# Side-chain replacements in a minibinder against a HicB family antitoxin

An isoleucine on one of the target's β-strands marks the centre of this site, offering a binder both a hydrophobic side chain and a backbone to pair with. The target is a bacterial HicB family antitoxin from a type II toxin-antitoxin system, possibly a single domain of it. All structures and binding outcomes here are computed predictions rather than measurements.

Target sequence: MRYKYTAKYTKIPSGYMGQIIEWQEVITEGKSLRECRFLLEDALNEMILAYQQQGKTIPLNDEDIIETLSIEVA

Starting binder, 94 residues: MKEPLKKLKEELKEKFPELSEEEIDSFIYLPDEYFPEEFIKDLEEGEVTGEVVFKKNGSISLRIYTPNNIYVFKIPGEKKYKEDYIVKISFNLR

Predicted starting complex, target first:
């Protein structure tokens, strides 16, 4: 089963902050976007394992449709 | 700084001398909009335990277990380790 999560990256003075929108308790920091994405995926795996060890239900984003719209303003 | 985060910093400094101030600050000086809304309240409720995980890839995780939730904060570390290594801890944050 494949889990789908939405990552949000925010530029900060030390690089980038990353957070999972559907699972806000998963947070990381990286010096570049590439590093931040790698560490966020790693932290997400850590959280999934922690939930499984406690017998908790893994949160899923199965009710929302998320998309990005591009628009030009004249 | 909110009082539970101040105590968290003090506990991390005392119990993990191998962590630099910069590494500890990365865990606790997140912008307010990134903290889950319940995080501070969770730190003030009941027993708070945690784990600091040092990964072979050099990253460091702070896992915080409250009665209500699990939080995972992960940062790039300053050095790499020969193998993954976990230190379990009880926090005195009240």

That isoleucine is Ile27. The binder's third strand pairs with the target backbone from Glu25 to Glu29 and lies against a target helix bearing Leu39, Asp42, Ala43, Glu46 and Met47. The binder's second helix reaches across to target Thr10, Met17 and Gln19. Every replacement is made in the incumbent, the best binder up to that point.

## Design 1

The R63P variant is predicted to associate far less readily than the starting binder. Arg63, in the binder's second strand, forms a salt bridge with target Glu46, whereas the variant cannot be placed reliably. Proline removes both the charge and a backbone NH, so it may damage the strand as well as the ion pair.

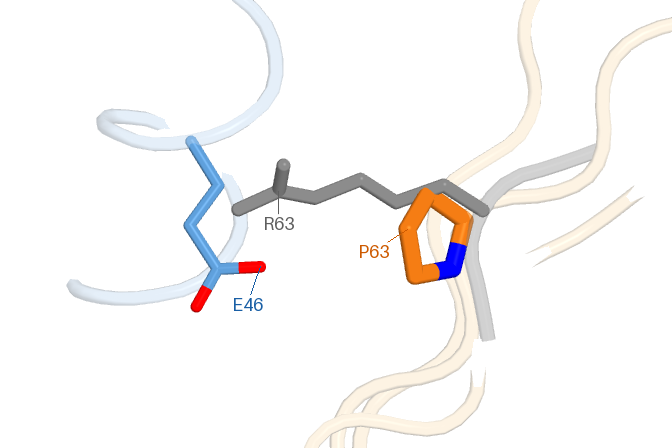
R63P beside target Glu46, with the old side chain gray, the new one orange and target residues blue. Here and below, any dashes link polar atoms that lie close in one sampled model; the text counts only contacts that most of the models share.

## Design 2

L30K/S59D/V72I/P76Y appears to be a large loss for predicted binding. No dependable pose emerges. Lysine replaces a helix leucine resting on target Met17 and Ile27, and aspartate brings negative charge near target Asp42. Strand residue 72 and loop residue 76, both in contact with the target, grow larger. No single replacement can be blamed.

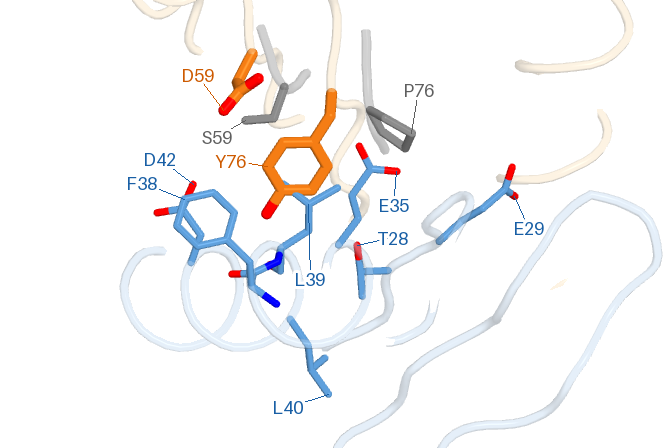
P76Y and S59D, laid onto the earlier design's pose, near target Glu29, Glu35, Leu39 and Asp42.

## Design 3

With E33T/Y34K/I75F/P76D, predicted affinity worsens sharply. The binding mode is again uncertain. Binder Glu33 and Ile75 make little or no contact, but Tyr34 covers target Thr10, Met17 and Gln19, and Pro76 sits against target Glu29 and Glu35. Losing the aromatic ring or placing an acid among glutamates could each be costly.

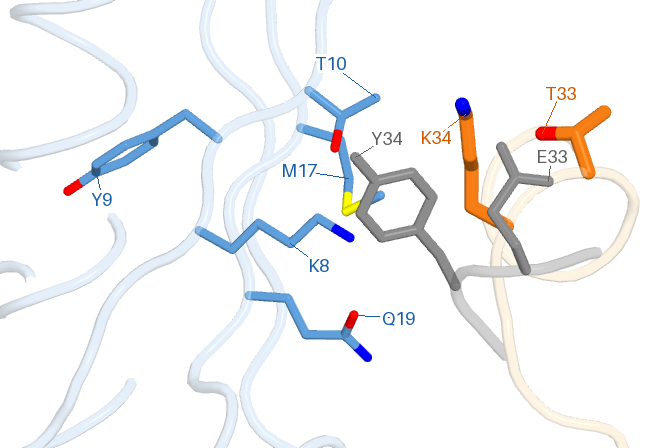
Y34K and E33T with target Thr10, Met17 and Gln19.

## Design 4

When Y85K is made, predicted binding goes up. Position 85, in the binder's fourth strand, has no persistent target contact with either side chain, and binder Tyr34 loses a hydrogen bond to target Gln19. The contacts do not explain the gain, although added positive charge might suit this acidic site. Y85K is carried forward.

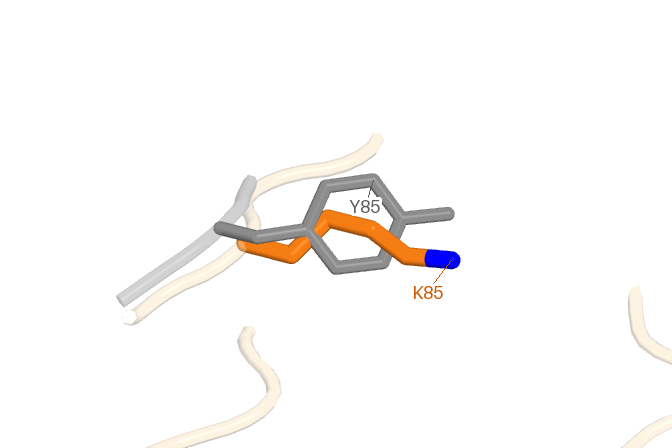
Y85K, with no target residue near enough to draw.

## Design 5

The computed call for K74E is a large loss. Lys74, in the binder's third strand, forms salt bridges with target Asp42 and Glu46. Glutamate keeps the backbone pairing with target Ile27 and Glu29 but sets a like charge beside Asp42. Binder Lys55 picks up Glu46, apparently without making up for the reversed charge.

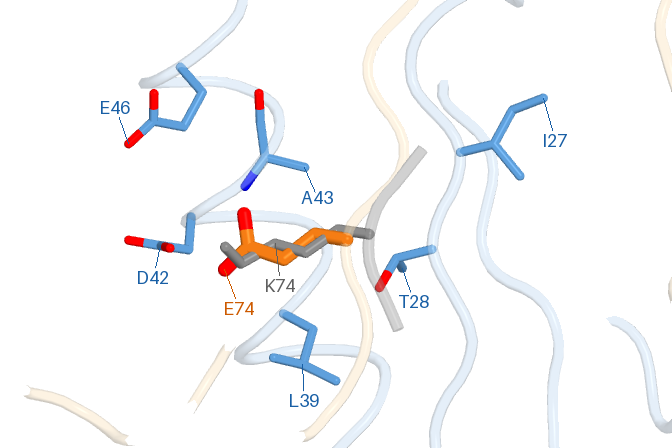
K74E among target Ile27, Leu39, Asp42 and Glu46.

## Design 6

The F35G variant is expected to associate more readily than the incumbent. The binder's loop phenylalanine lies against target Gln24, Glu25 and Ile27, while glycine only grazes the surface. Binder Leu30 shifts from target Met17 toward Thr28 and Glu29, and Tyr34 regains its hydrogen bond to target Gln19. Removing the ring may let the adjoining helix settle better. F35G joins Y85K in the incumbent.

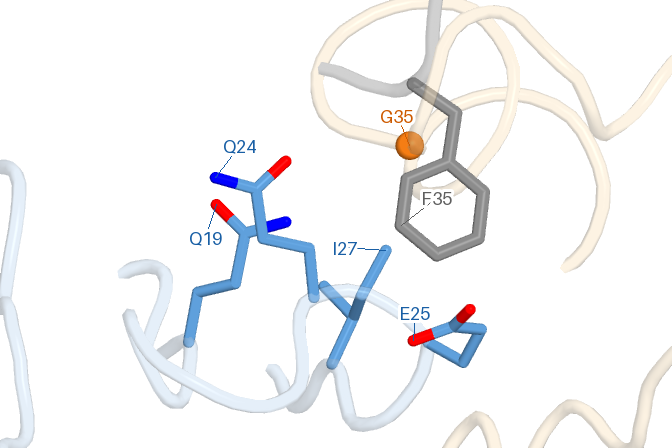
F35G with target Gln19, Gln24, Glu25 and Ile27.

## Design 7

S59L emerges as a large loss for modelled binding. Ser59, in the binder's second strand, only brushes target Leu39 and Asp42, whereas leucine rests on target Phe38 and Leu39. That looks like a sensible hydrophobic match, yet binder Asn69, Lys74 and Pro76 each give up a contact along the target strand. The extra bulk may disturb the fit.

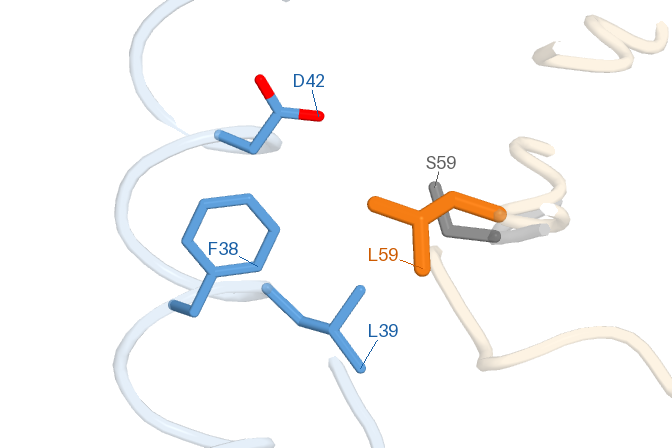
S59L facing target Phe38, Leu39 and Asp42.

## Design 8

With N57D, predicted affinity is maintained. The binder's loop asparagine makes only marginal contact with target Phe38 and Asp42. Aspartate places a like charge near Asp42, and binder Lys74 loses its salt bridge to that residue. This peripheral mismatch seems tolerable, but the incumbent stays.

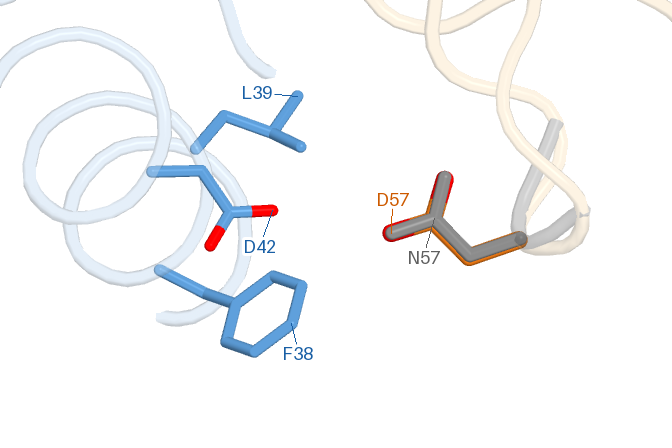
N57D near target Phe38, Leu39 and Asp42.

## Design 9

When P36I/Y71F/V72I/P76R is made, predicted binding goes down. In the binder, Ile36 adds contact with target Ile27, Phe71 stays against target Glu25, and Ile72 trades target Ala43 for Glu46. Arg76 forms a salt bridge with target Glu35 but leaves Glu29 and Gly30. Hydrogen bonds to target Gln19 and Glu25 also disappear elsewhere. The cost cannot be assigned to one replacement.

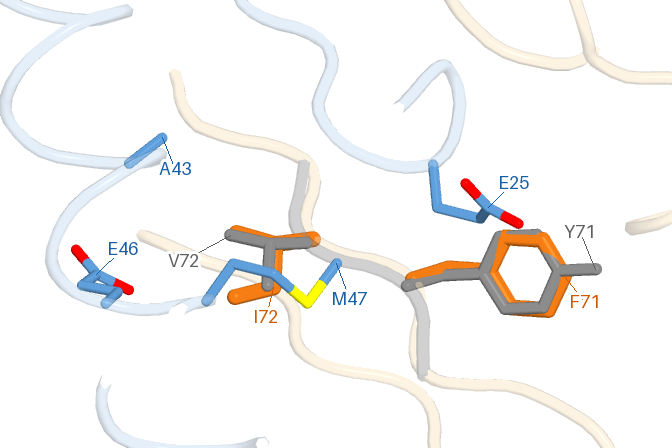
V72I and Y71F with target Glu25, Ala43, Glu46 and Met47.

## Design 10

The computed call for P76N is no change. The binder's loop proline touches target Glu29, Gly30, Glu35 and Leu39, while asparagine concentrates on Glu35 and hydrogen-bonds to it. A polar bond may offset the lost packing. The incumbent keeps proline.

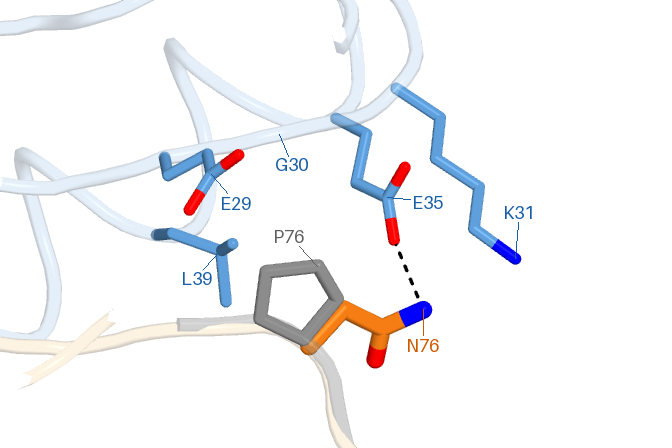
P76N with target Glu29, Gly30, Glu35 and Leu39.

## Design 11

The Y71H variant is predicted to associate about as readily as the incumbent. Either ring, projecting from the binder's third strand, lies against target Glu25, so this contact seems not to need tyrosine specifically. A new hydrogen bond from binder Asn69 to target Tyr51 brings no clear benefit, and Tyr71 stays.

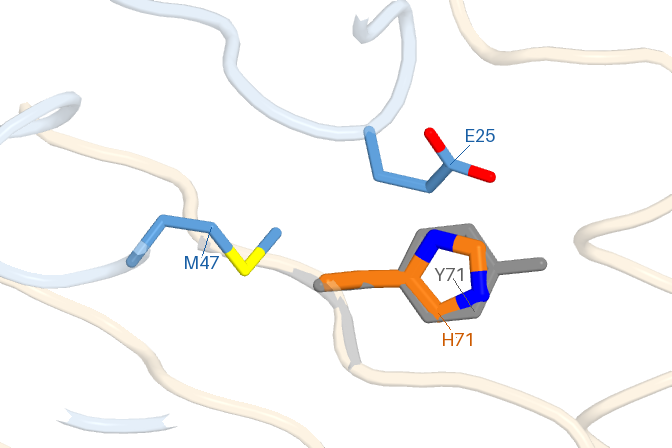
Y71H beside target Glu25 and Met47.

## Design 12

K74L proves a large loss for predicted binding. Leucine preserves the strand pairing and the packing against target Leu39, Asp42 and Ala43, but cannot form salt bridges. Binder Lys55 engages Asp42 and Glu46 without rescuing the design. Since neutral and acidic replacements both fare badly, the positive charge at position 74 probably matters in its own right.

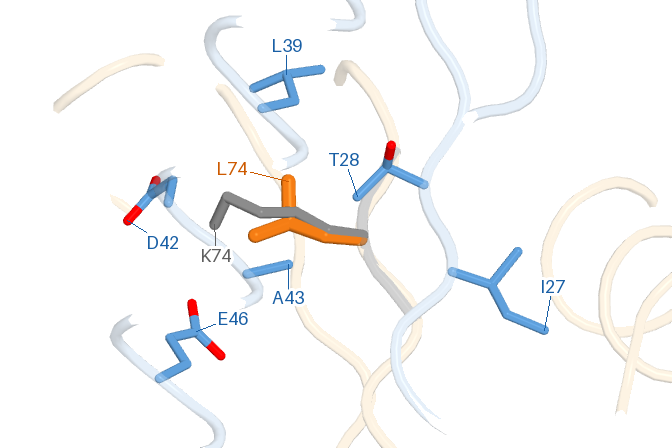
K74L among target Ile27, Leu39, Asp42 and Glu46.

## Design 13

With P36A, predicted affinity worsens. The binder's loop proline rests against target Gln24 and Glu25, and alanine makes no lasting contact. Beyond losing that surface, the replacement may loosen a loop that already has glycine at position 35.

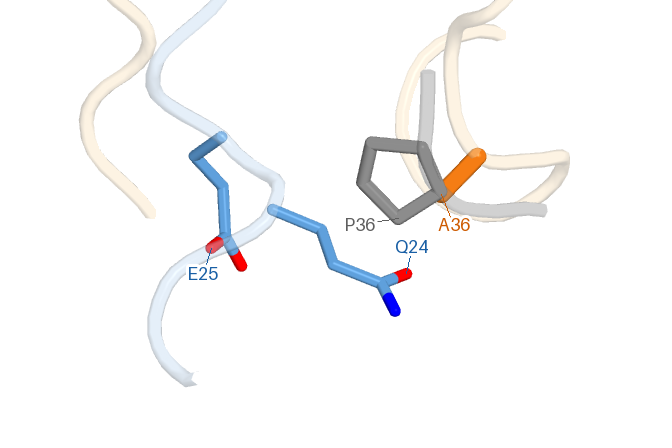
P36A next to target Gln24 and Glu25.

## Design 14

When V72I is made alone, predicted binding stays put. Both β-branched residues suit the binder's third strand, pair with the backbone of target Glu25 and Ile27, and touch Met47. Isoleucine contacts target Glu46 in place of Ala43. It is therefore unlikely to explain Designs 2 and 9 by itself. Valine is retained.

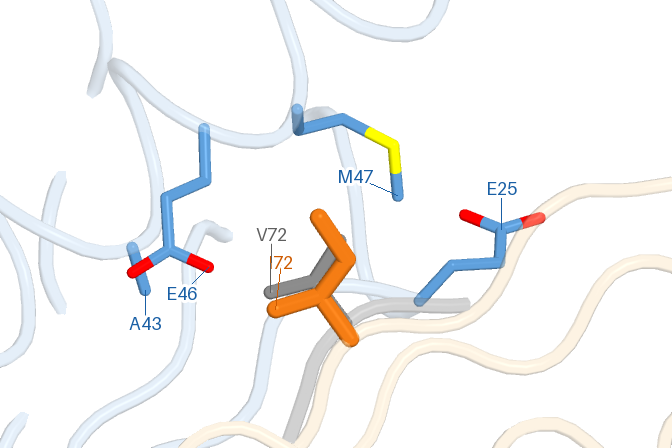
V72I with target Glu25, Ala43, Glu46 and Met47.

## Design 15

The computed call for Y34W is essentially no change. Tryptophan in the binder's second helix keeps tyrosine's contacts with target Ile12 and Met17 and the backbone hydrogen bond with Gln19, and also reaches Thr10. The patch seems to accept a larger aromatic ring without rewarding it, so Tyr34 remains.

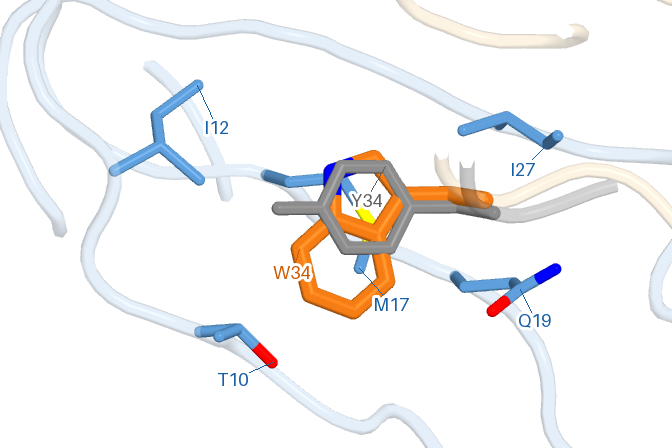
Y34W over target Thr10, Ile12, Met17 and Gln19.

## Design 16

The Y34D/N57I/R63K/V72F variant is expected to associate far less readily than the incumbent. Its position on the target is unresolved. Aspartate removes the ring covering target Ile12 and Met17, and phenylalanine may crowd target Ala43 and Met47. Lysine conserves the charge facing target Glu46, while loop position 57 is peripheral. The individual effects cannot be separated.

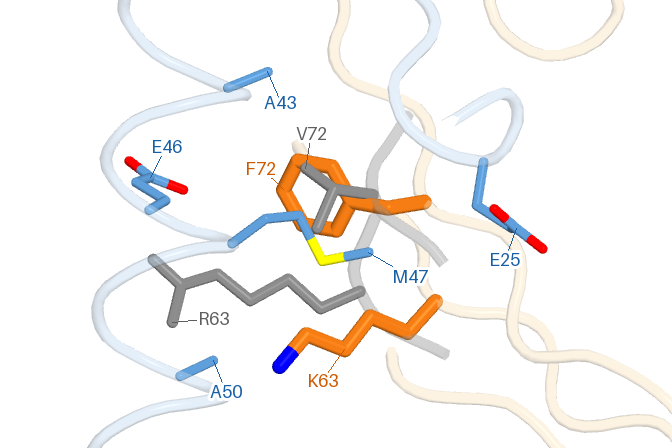
V72F and R63K near target Ala43, Glu46 and Met47.

## Design 17

P31M/N57D/P67K/S90A comes out as a gain for predicted binding. Binder Met31 gives up proline's faint contact with target Ile27, and neither loop position 67 nor strand position 90 steadily touches the target. Asp57, which made no difference alone, again sits near target Asp42, and binder Ser26 loses its hydrogen bond to target Glu29. The contacts do not account for the gain, which might come from the binder's own fold. All four replacements are carried forward.

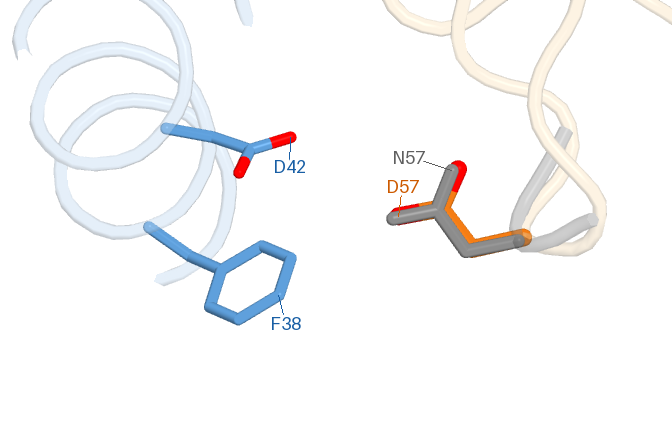
N57D beside target Phe38 and Asp42.

## Design 18

With L30M/Y65M/Y71H/I75L, predicted affinity worsens greatly. Binder Met30 keeps target Ile27 and Thr28 but loses Glu29, which Leu75 now touches. Met65 only skims target Gln54, and His71, tolerated earlier, still meets target Glu25. Binder Tyr34 also slips off target Ile12, and Pro76 off Glu29. Poorer seating of the second helix is plausible, but these modest shifts do not identify a cause.

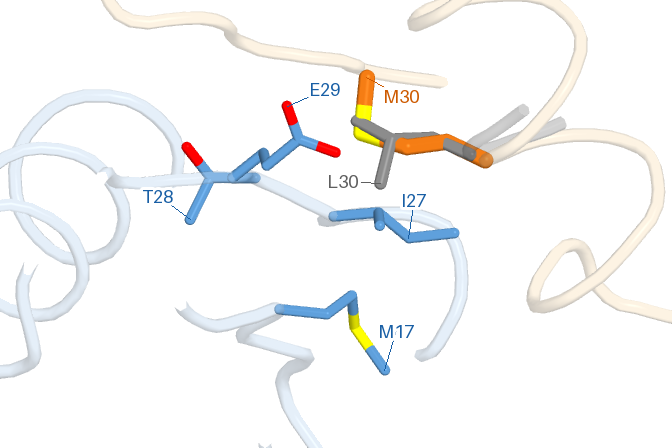
L30M with target Met17, Ile27, Thr28 and Glu29.

## Design 19

When S26F/L30V/Y34F/N69H is made, predicted binding drops steeply. Binder Phe26 gains packing against target Ile12 and Glu29, and loop His69 against target Glu25. However, the shorter Val30 leaves target Ile27, Thr28 and Glu29 for Met17, and Phe34 exchanges target Ile12 for Thr10. The second helix appears to sit differently, though no replacement is isolated.

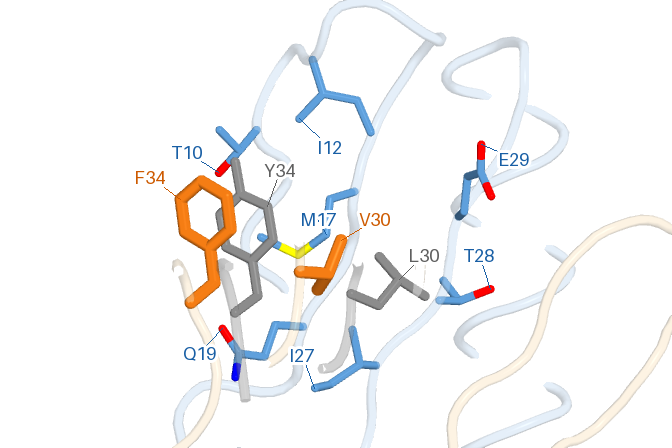
Y34F and L30V with target Thr10, Ile12, Met17 and Ile27.

## What the target wants from a binder

The best binder overall is Design 17, which carries P31M/F35G/N57D/P67K/Y85K/S90A. It is predicted to bind far better than the starting sequence, with a confidently modelled interface.

Final sequence: MKEPLKKLKEELKEKFPELSEEEIDSFIYLMDEYGPEEFIKDLEEGEVTGEVVFKKDGSISLRIYTKNNIYVFKIPGEKKYKEDKIVKIAFNLR

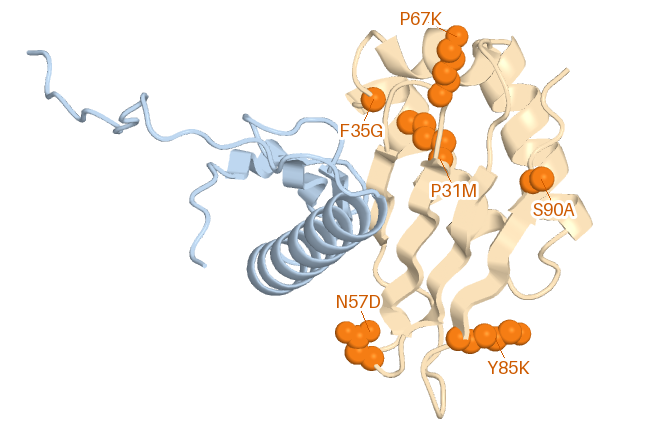
The final complex, with the target pale blue, the binder pale orange and side chains that differ from the start shown as orange spheres.

The predictions favor a binder strand that pairs with target Glu25, Ile27 and Glu29 through residues 72 and 74. Valine or isoleucine suits position 72, while binder Ile70 covers target Met47, Ala50, Tyr51 and Gln54, and Phe73 covers Ile27. The clearest side-chain preference is for lysine at 74, facing target Asp42 and Glu46. Binder Arg63 also pairs with Glu46, although its only lone replacement, proline, does not separate charge from backbone effects.

Around this core, the predictions favor tyrosine or tryptophan at binder position 34 over target Ile12 and Met17, glycine at 35, proline at 36 and a small residue at 59. Leu30 is worth keeping against target Ile27, though it was changed only in combinations. Position 71 accepts histidine, and 76 accepts asparagine.

They disfavor an acidic or hydrophobic replacement for Lys74, proline at 63, leucine at 59, alanine at 36 and several simultaneous changes to contacting residues. Extra contact is no guarantee of progress, since the predicted gains come from removing an interface ring and from changes largely outside the interface.